Replacements in a nanobody directed at ribosome-binding factor A

The nanobody examined here covers a surface of bacterial ribosome-binding factor A formed by two loops and the helices beside them. The loops present exposed backbone together with proline, phenylalanine and leucine side chains, and charged residues lie around these nonpolar groups. All structures and outcomes described below are computational predictions, and none is a laboratory measurement.

Target sequence: MSRQDKVAEAIRQEVSIIIHDKLKDPRVGFVTITNVEITHDLRFAKIFFSVLGNEEAYTKTKLALDSSLGFIRKLTAQRLNLRFAPEIAFYEDRSSEYSVRIEEILNQIKEHNEQDEPKKSRRSDKKT

Starting nanobody: EVQLVESGGGLVQAGGSLRLSCVASGITIKGKRMAWYRQPPGNERDWVATIVGGETAYADSVKGRFTVSRDNAKNTLYLQMNSLEPEDTATYYCWDNRNEIWGQGTLVTVSS

Modelled complex:
């Protein structure tokens, strides 16, 4: 796995957390970060996202994410200890089949895990 | 375990009102990003409304008619739906963005 690939995957994970935990703009819908492409010099990252819902959900989410670019960029670089914060841009991924398919797979995994492993031990991922 | 349970759906005449409830257990919803989505028959889920902290946002098709709110003491999210139209017919879902979970849904049918 190349350095580019490791950084792209780390950005994908961290941006998803920042959007869920740190953004307080109600225009941000249910966002999934589907892919991150970063340049070889690690200066520019394209962040692809999908939103559950229609065209309006995408439009309002895009506006909110764009208005928060500076915040997301800085916090991502800090959390990943990057020497230089890459410039970022958000791009819509309108693959509704991808979003539905992922939800179906996750539900199937939950059902199988609950049958094989009692649920109580799976929810102990808290930090306390 | 975390659960969201929607209720309050039913059959209503056009122009009528309904109040949907979503009772959360296993999580505290105070301050958190919560949303309502709806799935019209044969269609994908559409975003309806979001609340986070004291801020709200609405889909244009429901703005002025629907109000999202919450009661922190009851750990319950509400959707007040006024001036209902046949196009509002859908199964309505509560969504907790942080835990990425859906409720089971409550069916709203608006007759002409």
């Amino acid at each position: 796995m190349s350095r580019q690939d490791k950084v792209a995957e780390a950005i994908r994970q961290e941006v998803s957390i920042i959007i869920h935990d740190k953004l307080k703009d109600p225009r941000v819908g249910f966002v999934t970060i589907t892919n991150v492409e970063i340049t070889h010099d690690l200066r520019f990252a394209k962040i692809f996202f999908s939103v559950l819902g229609n065209e309006e959900a995408y439009t309002k989410t895009k506006l909110a994410l764009d208005s928060s670019l500076g915040f997301i960029r800085k916090l991502t670089a800090q959390r990943l200890n990057l020497r230089f914060a890459p410039e970022i841009a958000f791009y819509e991924d309108r693959s509704s089949e991808y979003s539905v398919r992922i939800e179906e797979i996750l539900n199937q995994i939950k059902e199988h895990n609950e049958q094989d492993e009692p649920k109580k031990s799976r929810r102990s991922d808290k930090k306390t | 375990e975390v659960q969201l349970v929607e209720s309050g759906g039913g059959l209503v005449q056009a122009g009528g009102s309904l109040r949907l409830s979503c009772v959360a257990s296993g999580i505290t919803i105070k301050g958190k990003r919560m949303a309502w989505y709806r799935q019209p028959p044969g269609n994908e889920r559409d975003w309806v409304a979001t609340i986070v902290g004291g801020e709200t946002a609405y889909a244009d098709s429901v703005k002025g008619r629907f109000t999202v709110s919450r009661d922190n003491a009851k750990n319950t999210l509400y959707l007040q739906m006024n001036s209902l139209e046949p196009e509002d017919t859908a199964t309505y879902y509560c969504w907790d963005n942080r835990n990425e979970i859906w409720g089971q849904g409550t069916l709203v049918t608006v007759s002409s």

Numbering is sequential along each chain and follows no antibody convention. In the starting model, binder R33 in CDR1 hydrogen bonds to the backbone of target L23, D25 and V28, while CDR2 residues T50, V52, E55 and A57 gather around target P26. In CDR3, W95 and E100 rest on target F30, and R98 forms a salt bridge with target D21. The framework also takes part: Y37 and W102 meet target L52, and W47 and D60 reach the target helix bearing K60. Each variant makes replacements in the incumbent, the best nanobody so far, and is compared with it.

1. A57L/N97I is predicted to impair binding severely. In the incumbent, binder A57 lies against target P26 and R27, and binder N97 only grazes target H20 and F30. The variant has no reliable placement on the target. Leucine may be too large for the space alanine occupies, although this pair cannot separate the two replacements. The starting design is kept.

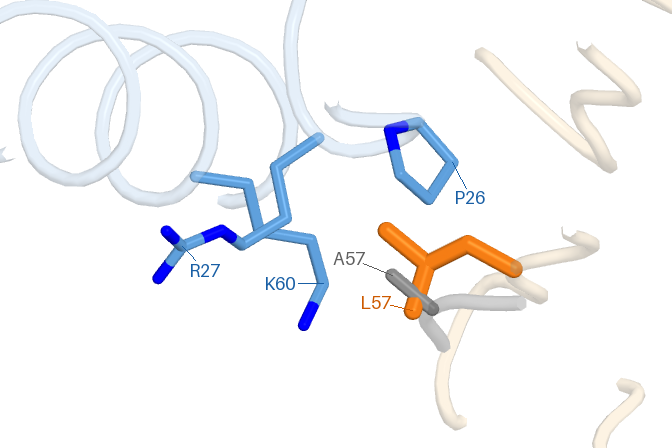
A57L beside target P26, R27 and K60, with the old side chain in gray, the new one in orange and target residues in blue. Each close-up shows one of several predicted models, with close polar atoms joined by dashes; the text follows the consensus of the predictions, so the two can differ.

2. V52P/R98P is predicted to be very harmful. It alters the binder valine that contacts target K24 and P26 and removes the arginine that pairs with target D21, and no dependable complex emerges. Proline restricts backbone geometry and lacks an amide hydrogen, so distortion of either binder loop is a plausible cause.

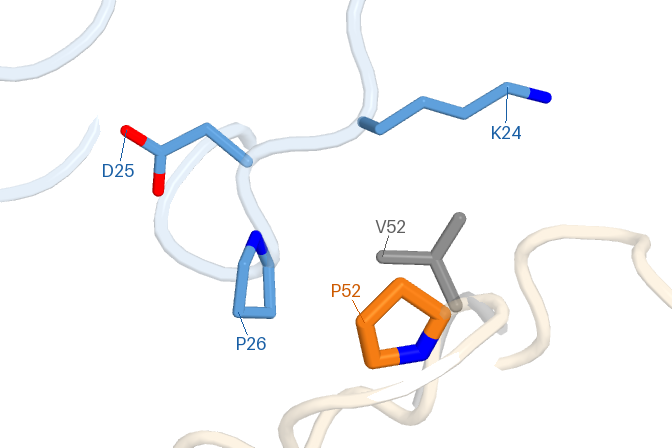
V52P near target K24, D25 and P26, with the variant superimposed on the incumbent's pose.

3. T50V/N99Y is predicted to impair binding. Binder T50 touches target P26, whereas binder N99 has no consistent partner. Valine keeps roughly the shape of threonine but lacks its hydroxyl, which could matter beside exposed target backbone. The variant's position is uncertain, however, and the tyrosine could equally be responsible.

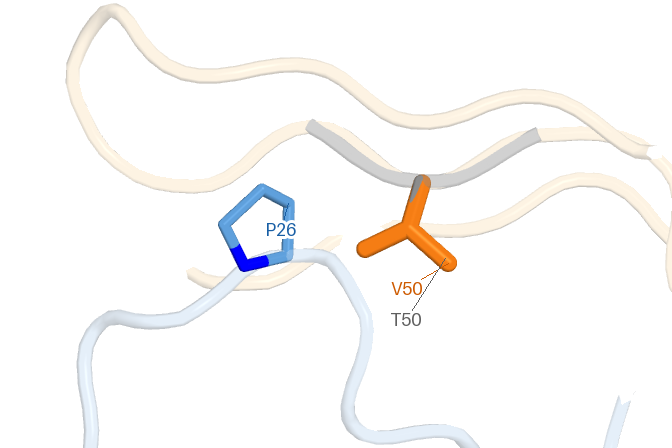
T50V beside target P26, with the variant overlaid on the incumbent's pose.

4. With V52N/R98K, predicted binding deteriorates sharply. Lysine preserves the positive charge that faces target D21, though with a different hydrogen bonding geometry, while asparagine puts a polar amide where valine meets target K24 and P26. The loss of nonpolar contact is the larger chemical change, but there is no trustworthy pose to confirm it as the cause.

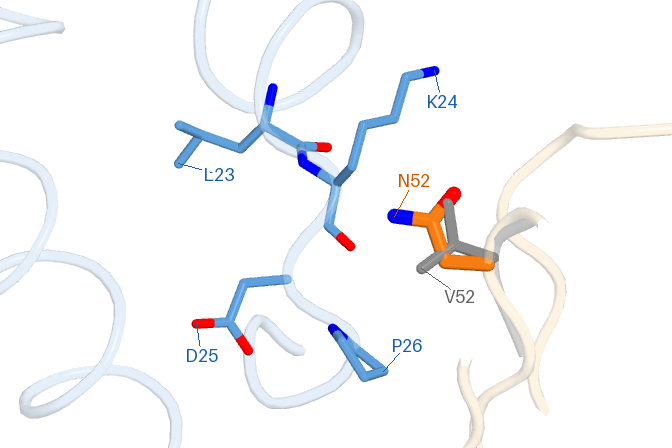
V52N near target L23, K24, D25 and P26, with the variant superimposed on the incumbent's pose.

5. W95K/N97Q is predicted to impair binding greatly. Binder W95 offers a broad aromatic face to target F30, which a flexible, charged lysine is unlikely to reproduce. Glutamine lengthens a side chain that only brushes target H20 and F30. The variant cannot be placed with confidence, so suspicion of the lysine rests on the old contacts.

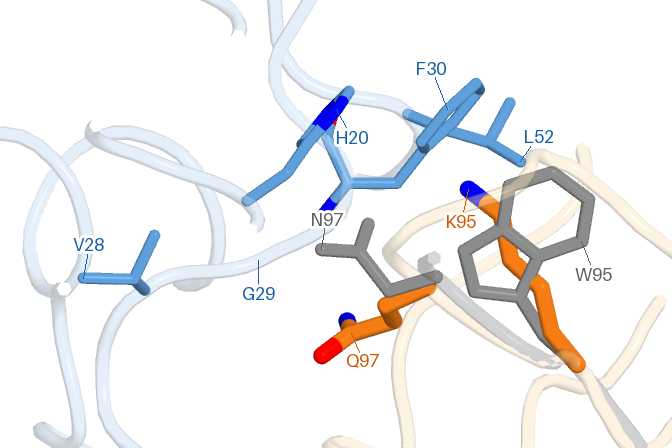
W95K/N97Q near target H20, F30 and L52, with the variant overlaid on the incumbent's pose.

6. T50N/Y58M is predicted to improve binding. Where threonine simply rests against target P26, binder N50 hydrogen bonds to the backbone of target P26 and V28. An amide can both donate and accept hydrogen bonds, which suits a loop with exposed peptide groups. Binder M58, like the tyrosine before it, makes only marginal contact with target E56 and K60. The nanobody also shifts, bringing its W47 against target E56. The new hydrogen bonds are the most visible explanation, but neither replacement is tested alone. Both are carried forward in the new incumbent.

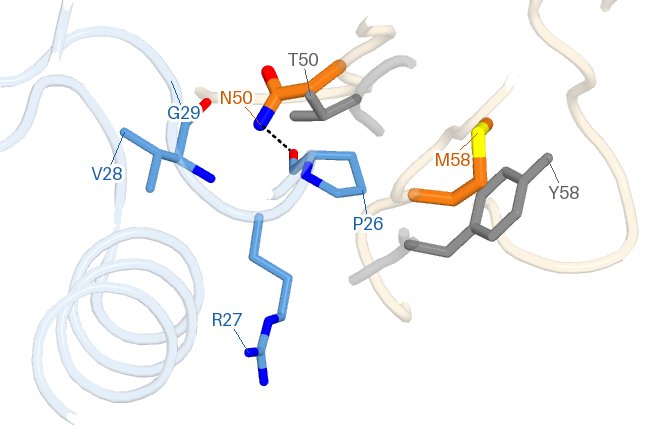
T50N/Y58M with target P26, R27, V28 and G29.

7. T56K/A57P is predicted to be highly detrimental. Binder T56 is at the fringe of target P26, and binder A57 sits directly against target P26 and R27. No reliable arrangement is found for the variant. Proline could disturb the CDR2 backbone, and an added positive charge may be unwelcome near the target's arginine.

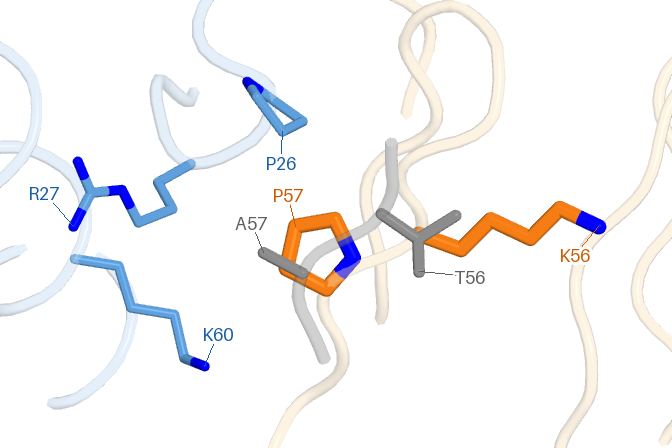
T56K/A57P with target P26, R27 and K60.

8. For E55Y/A59I, the prediction is a large loss of binding. Binder E55 contacts target P26, and binder A59 lightly touches target E56. Tyrosine often stacks well on proline, yet this variant yields no convincing pose. Added bulk may crowd CDR2, but the contacts do not settle the matter.

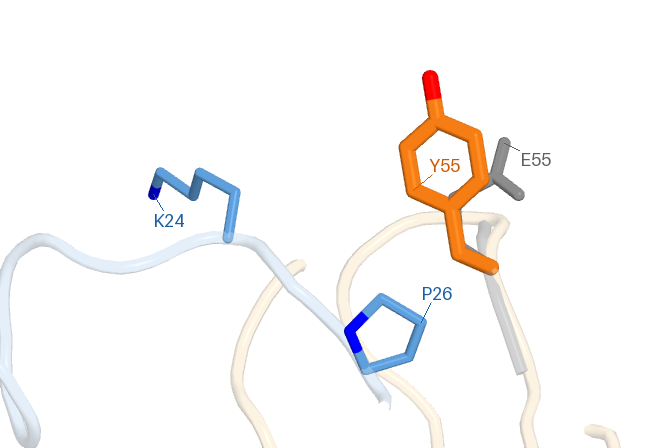
E55Y near target K24 and P26, with the variant superimposed on the incumbent's pose.

9. V52G/W95D is predicted to impair binding severely. Glycine removes the side chain that meets target K24 and P26, and aspartate substitutes a small carboxylate for the indole covering target G29 and F30. The complex is no longer well defined, as might be expected when two nonpolar contacts are withdrawn together.

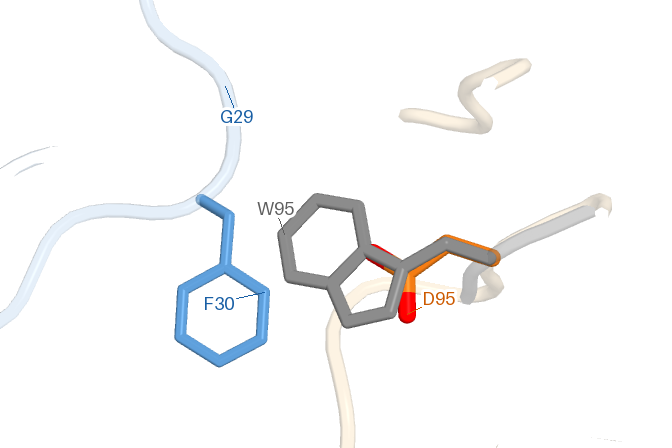
W95D beside target G29 and F30, with the variant overlaid on the incumbent's pose.

10. R33D/V52D is predicted to be very harmful. The long side chain of binder R33 lies on target V28 and donates hydrogen bonds to the backbone of target L23, D25 and V28. Aspartate is much shorter and, when charged, cannot donate such bonds. The second aspartate replaces the nonpolar contact with target K24 and P26, and the nearby lysine evidently offers no rescue. Either change could explain why the variant lacks a credible pose.

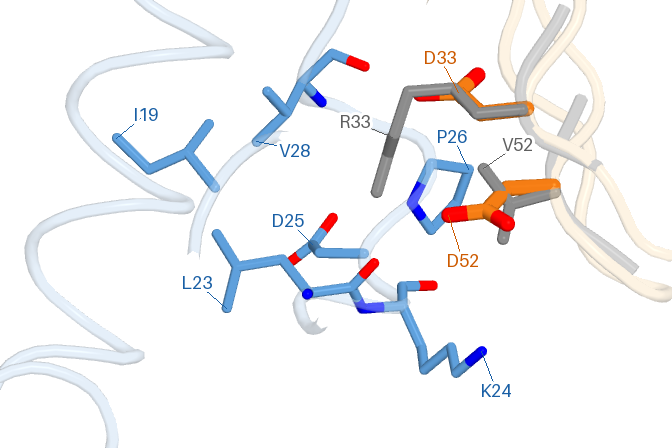
R33D/V52D near target L23, K24, D25, P26 and V28, with the variant superimposed on the incumbent's pose.

11. V52P/A59P is predicted to weaken binding drastically. Both prolines enter CDR2, one at the contact with target K24 and P26 and the other at the edge of target E56, and the binding mode becomes uncertain. V52P has now fared badly with two different partners, which casts suspicion on it without isolating its effect.

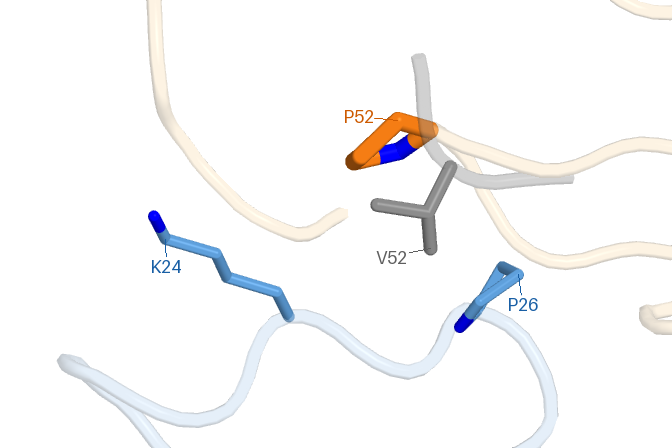
V52P with target K24 and P26.

12. A57P/E100D is predicted to impair binding greatly. In a shifted pose, binder P57 retains alanine's contacts with target P26 and R27. Binder D100 rests on target F30, whereas the incumbent's E100 only skims target H20. Binder N97 and R98 gain backbone hydrogen bonds to target H20, but the salt bridge between binder D60 and target K60 disappears. That loss, strain from proline or a carboxylate against a nonpolar ring may outweigh the gains. New contacts alone do not ensure a better prediction.

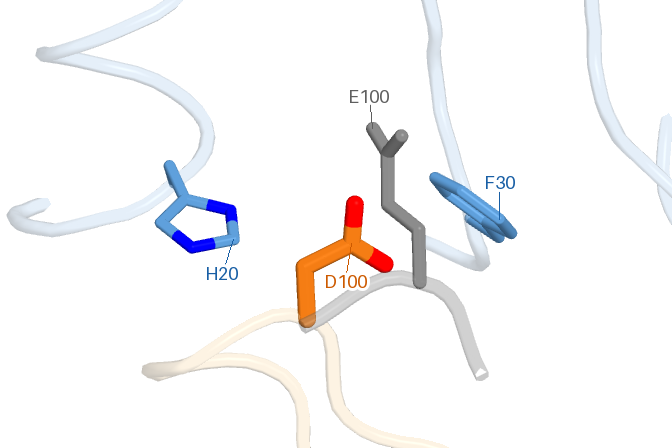
E100D with target H20 and F30.

13. N50T/V52A is predicted to do substantial harm. Restoring threonine removes the amide that bonds to the backbone of target P26 and V28, and alanine offers less surface to target K24 and P26 than valine does. The variant has no dependable placement, plausibly because both changes loosen the hold on the same target loop.

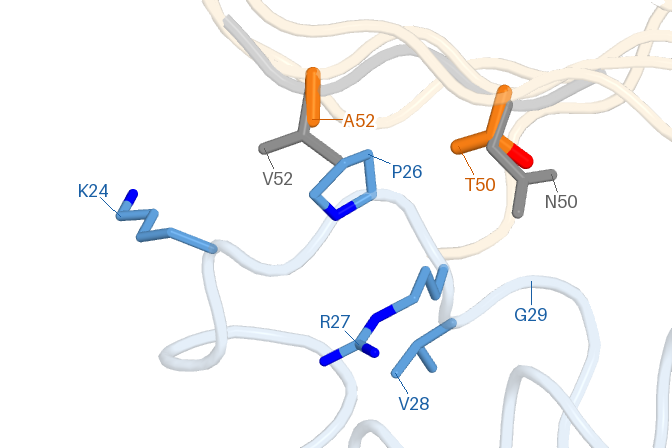
N50T/V52A near target K24, P26 and V28, with the variant overlaid on the incumbent's pose.

14. N97I/E100F is predicted to be helpful. In the incumbent, binder N97 touches target H20 and hydrogen bonds to its backbone. Isoleucine gives up that bond but lies against both target H20 and F30, whose rings suit a branched hydrocarbon. Binder F100 has no persistent partner, where glutamate had marginal contact with target H20. As the pose shifts, binder R33 and A35 gain contact with target F30, and binder Y37 with target G53. Fuller enclosure of the target's phenylalanine may explain the gain, although the credit belongs to the pair. N97I also appears in variant 1, which points toward A57L as the difficulty there, with the caveat that the backgrounds differ. N97I/E100F joins T50N/Y58M in the incumbent.

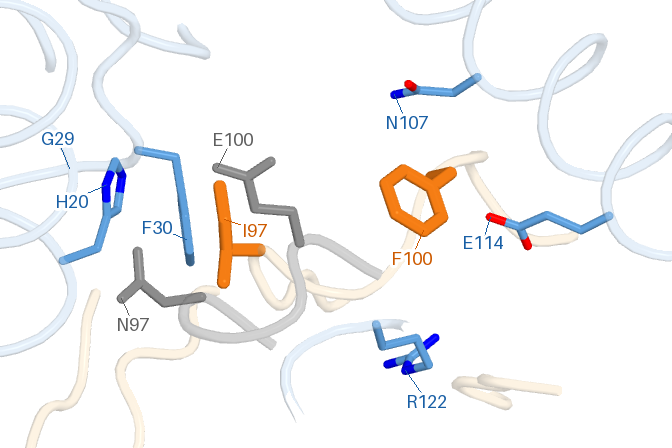
N97I/E100F with target residues including H20, G29 and F30.

15. R33T/R98S is predicted to impair binding severely. The nanobody adopts a different pose, in which its T33 touches target F44 in place of arginine's backbone bonds and its contacts with target V28 and F30. Binder R98 has no stable partner in the incumbent, while S98 bonds through its backbone to target K46 and Y91, with a further hydrogen bond and packing at the tyrosine. The relocation suggests that binder R33 helps hold the nanobody on its original site and that the new contacts are a poor substitute.

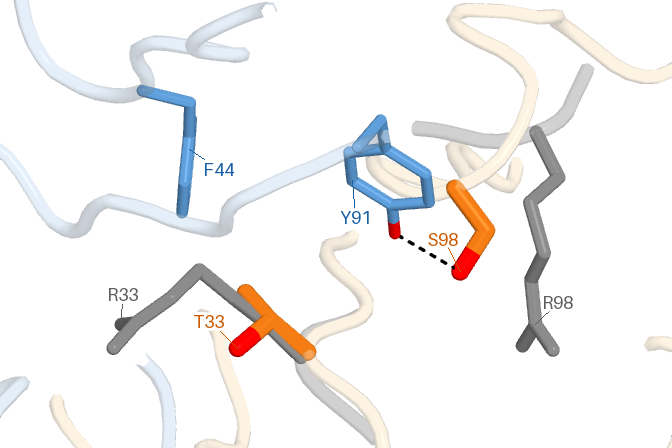
R33T/R98S with target F44 and Y91, the incumbent being superimposed on the new pose.

16. With N50T/I97Y, predicted binding falls steeply. The amide bonded to the backbone of target P26 and V28 is again removed, and a larger, more polar tyrosine succeeds the isoleucine against target H20 and F30. Lost hydrogen bonds, crowding or both could be responsible, but the modelled complex is too uncertain to distinguish them.

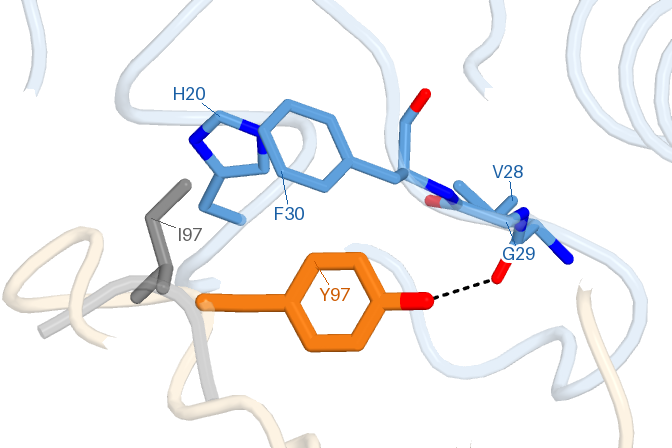
I97Y with target H20, V28, G29 and F30.

17. A59E/F100Y is predicted to be very harmful. Binder A59 scarcely reaches target E56, whereas E59 presses against it and brings two negative charges together, beside the already acidic binder D60. Binder Y100 finds a contact with target R123 that phenylalanine lacks. The pose shifts, however, separating binder Y37 from target G53 and breaking a backbone hydrogen bond from binder M58 to target K60. Charge repulsion is a reasonable inference, though the tyrosine may contribute. The incumbent is retained.

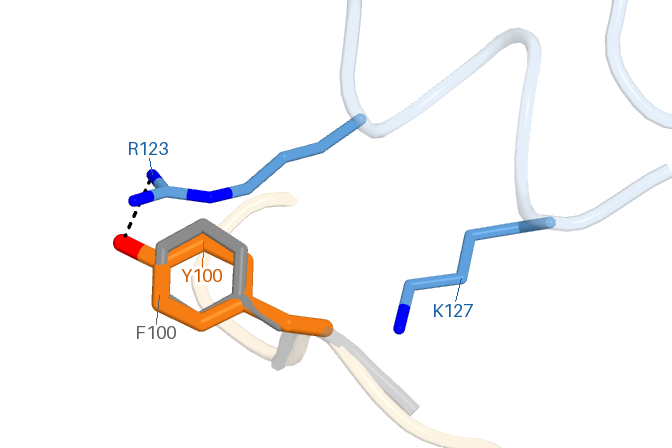
F100Y with target R123 and K127, the incumbent being overlaid on the new pose.

The best design overall is variant 14, which carries T50N/Y58M/N97I/E100F. Its interface is modelled with confidence, and it is predicted to bind far better than the starting nanobody.

Final nanobody: EVQLVESGGGLVQAGGSLRLSCVASGITIKGKRMAWYRQPPGNERDWVANIVGGETAMADSVKGRFTVSRDNAKNTLYLQMNSLEPEDTATYYCWDIRNFIWGQGTLVTVSS

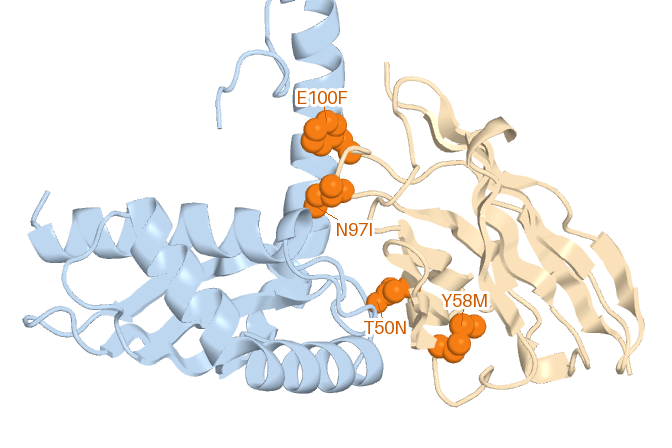
The whole final complex, with the target in pale blue, the binder in pale orange and the side chains that differ from the start as orange spheres.

The predictions favor a binder that supplies hydrogen bonds to the target's exposed loop backbone and covers the nonpolar side chains projecting from it. For the backbone between target L23 and V28, this means a long donor, arginine, at binder position 33 and a short amide, asparagine, at position 50. Around target P26, the favored binder residues are the compact, nonpolar V52 and A57. Target F30 is enclosed by binder R33, A35, the aromatic W95 and the branched I97. The framework completes the interface, with Y37 and W102 on target L52, W47 along the adjoining helix, and D60 paired with target K60. Binder M58 and F100 belong to the favored design, but the contacts give their side chains no clear role.

Because every variant combines two replacements, the preferences at single positions remain inferences. With that limit, the predictions favor avoiding proline in CDR2, short side chains at binder position 33, a return to threonine at 50, smaller or polar residues at 52, added bulk at 57, a charge in place of the aromatic ring at 95, and further negative charge facing target E56.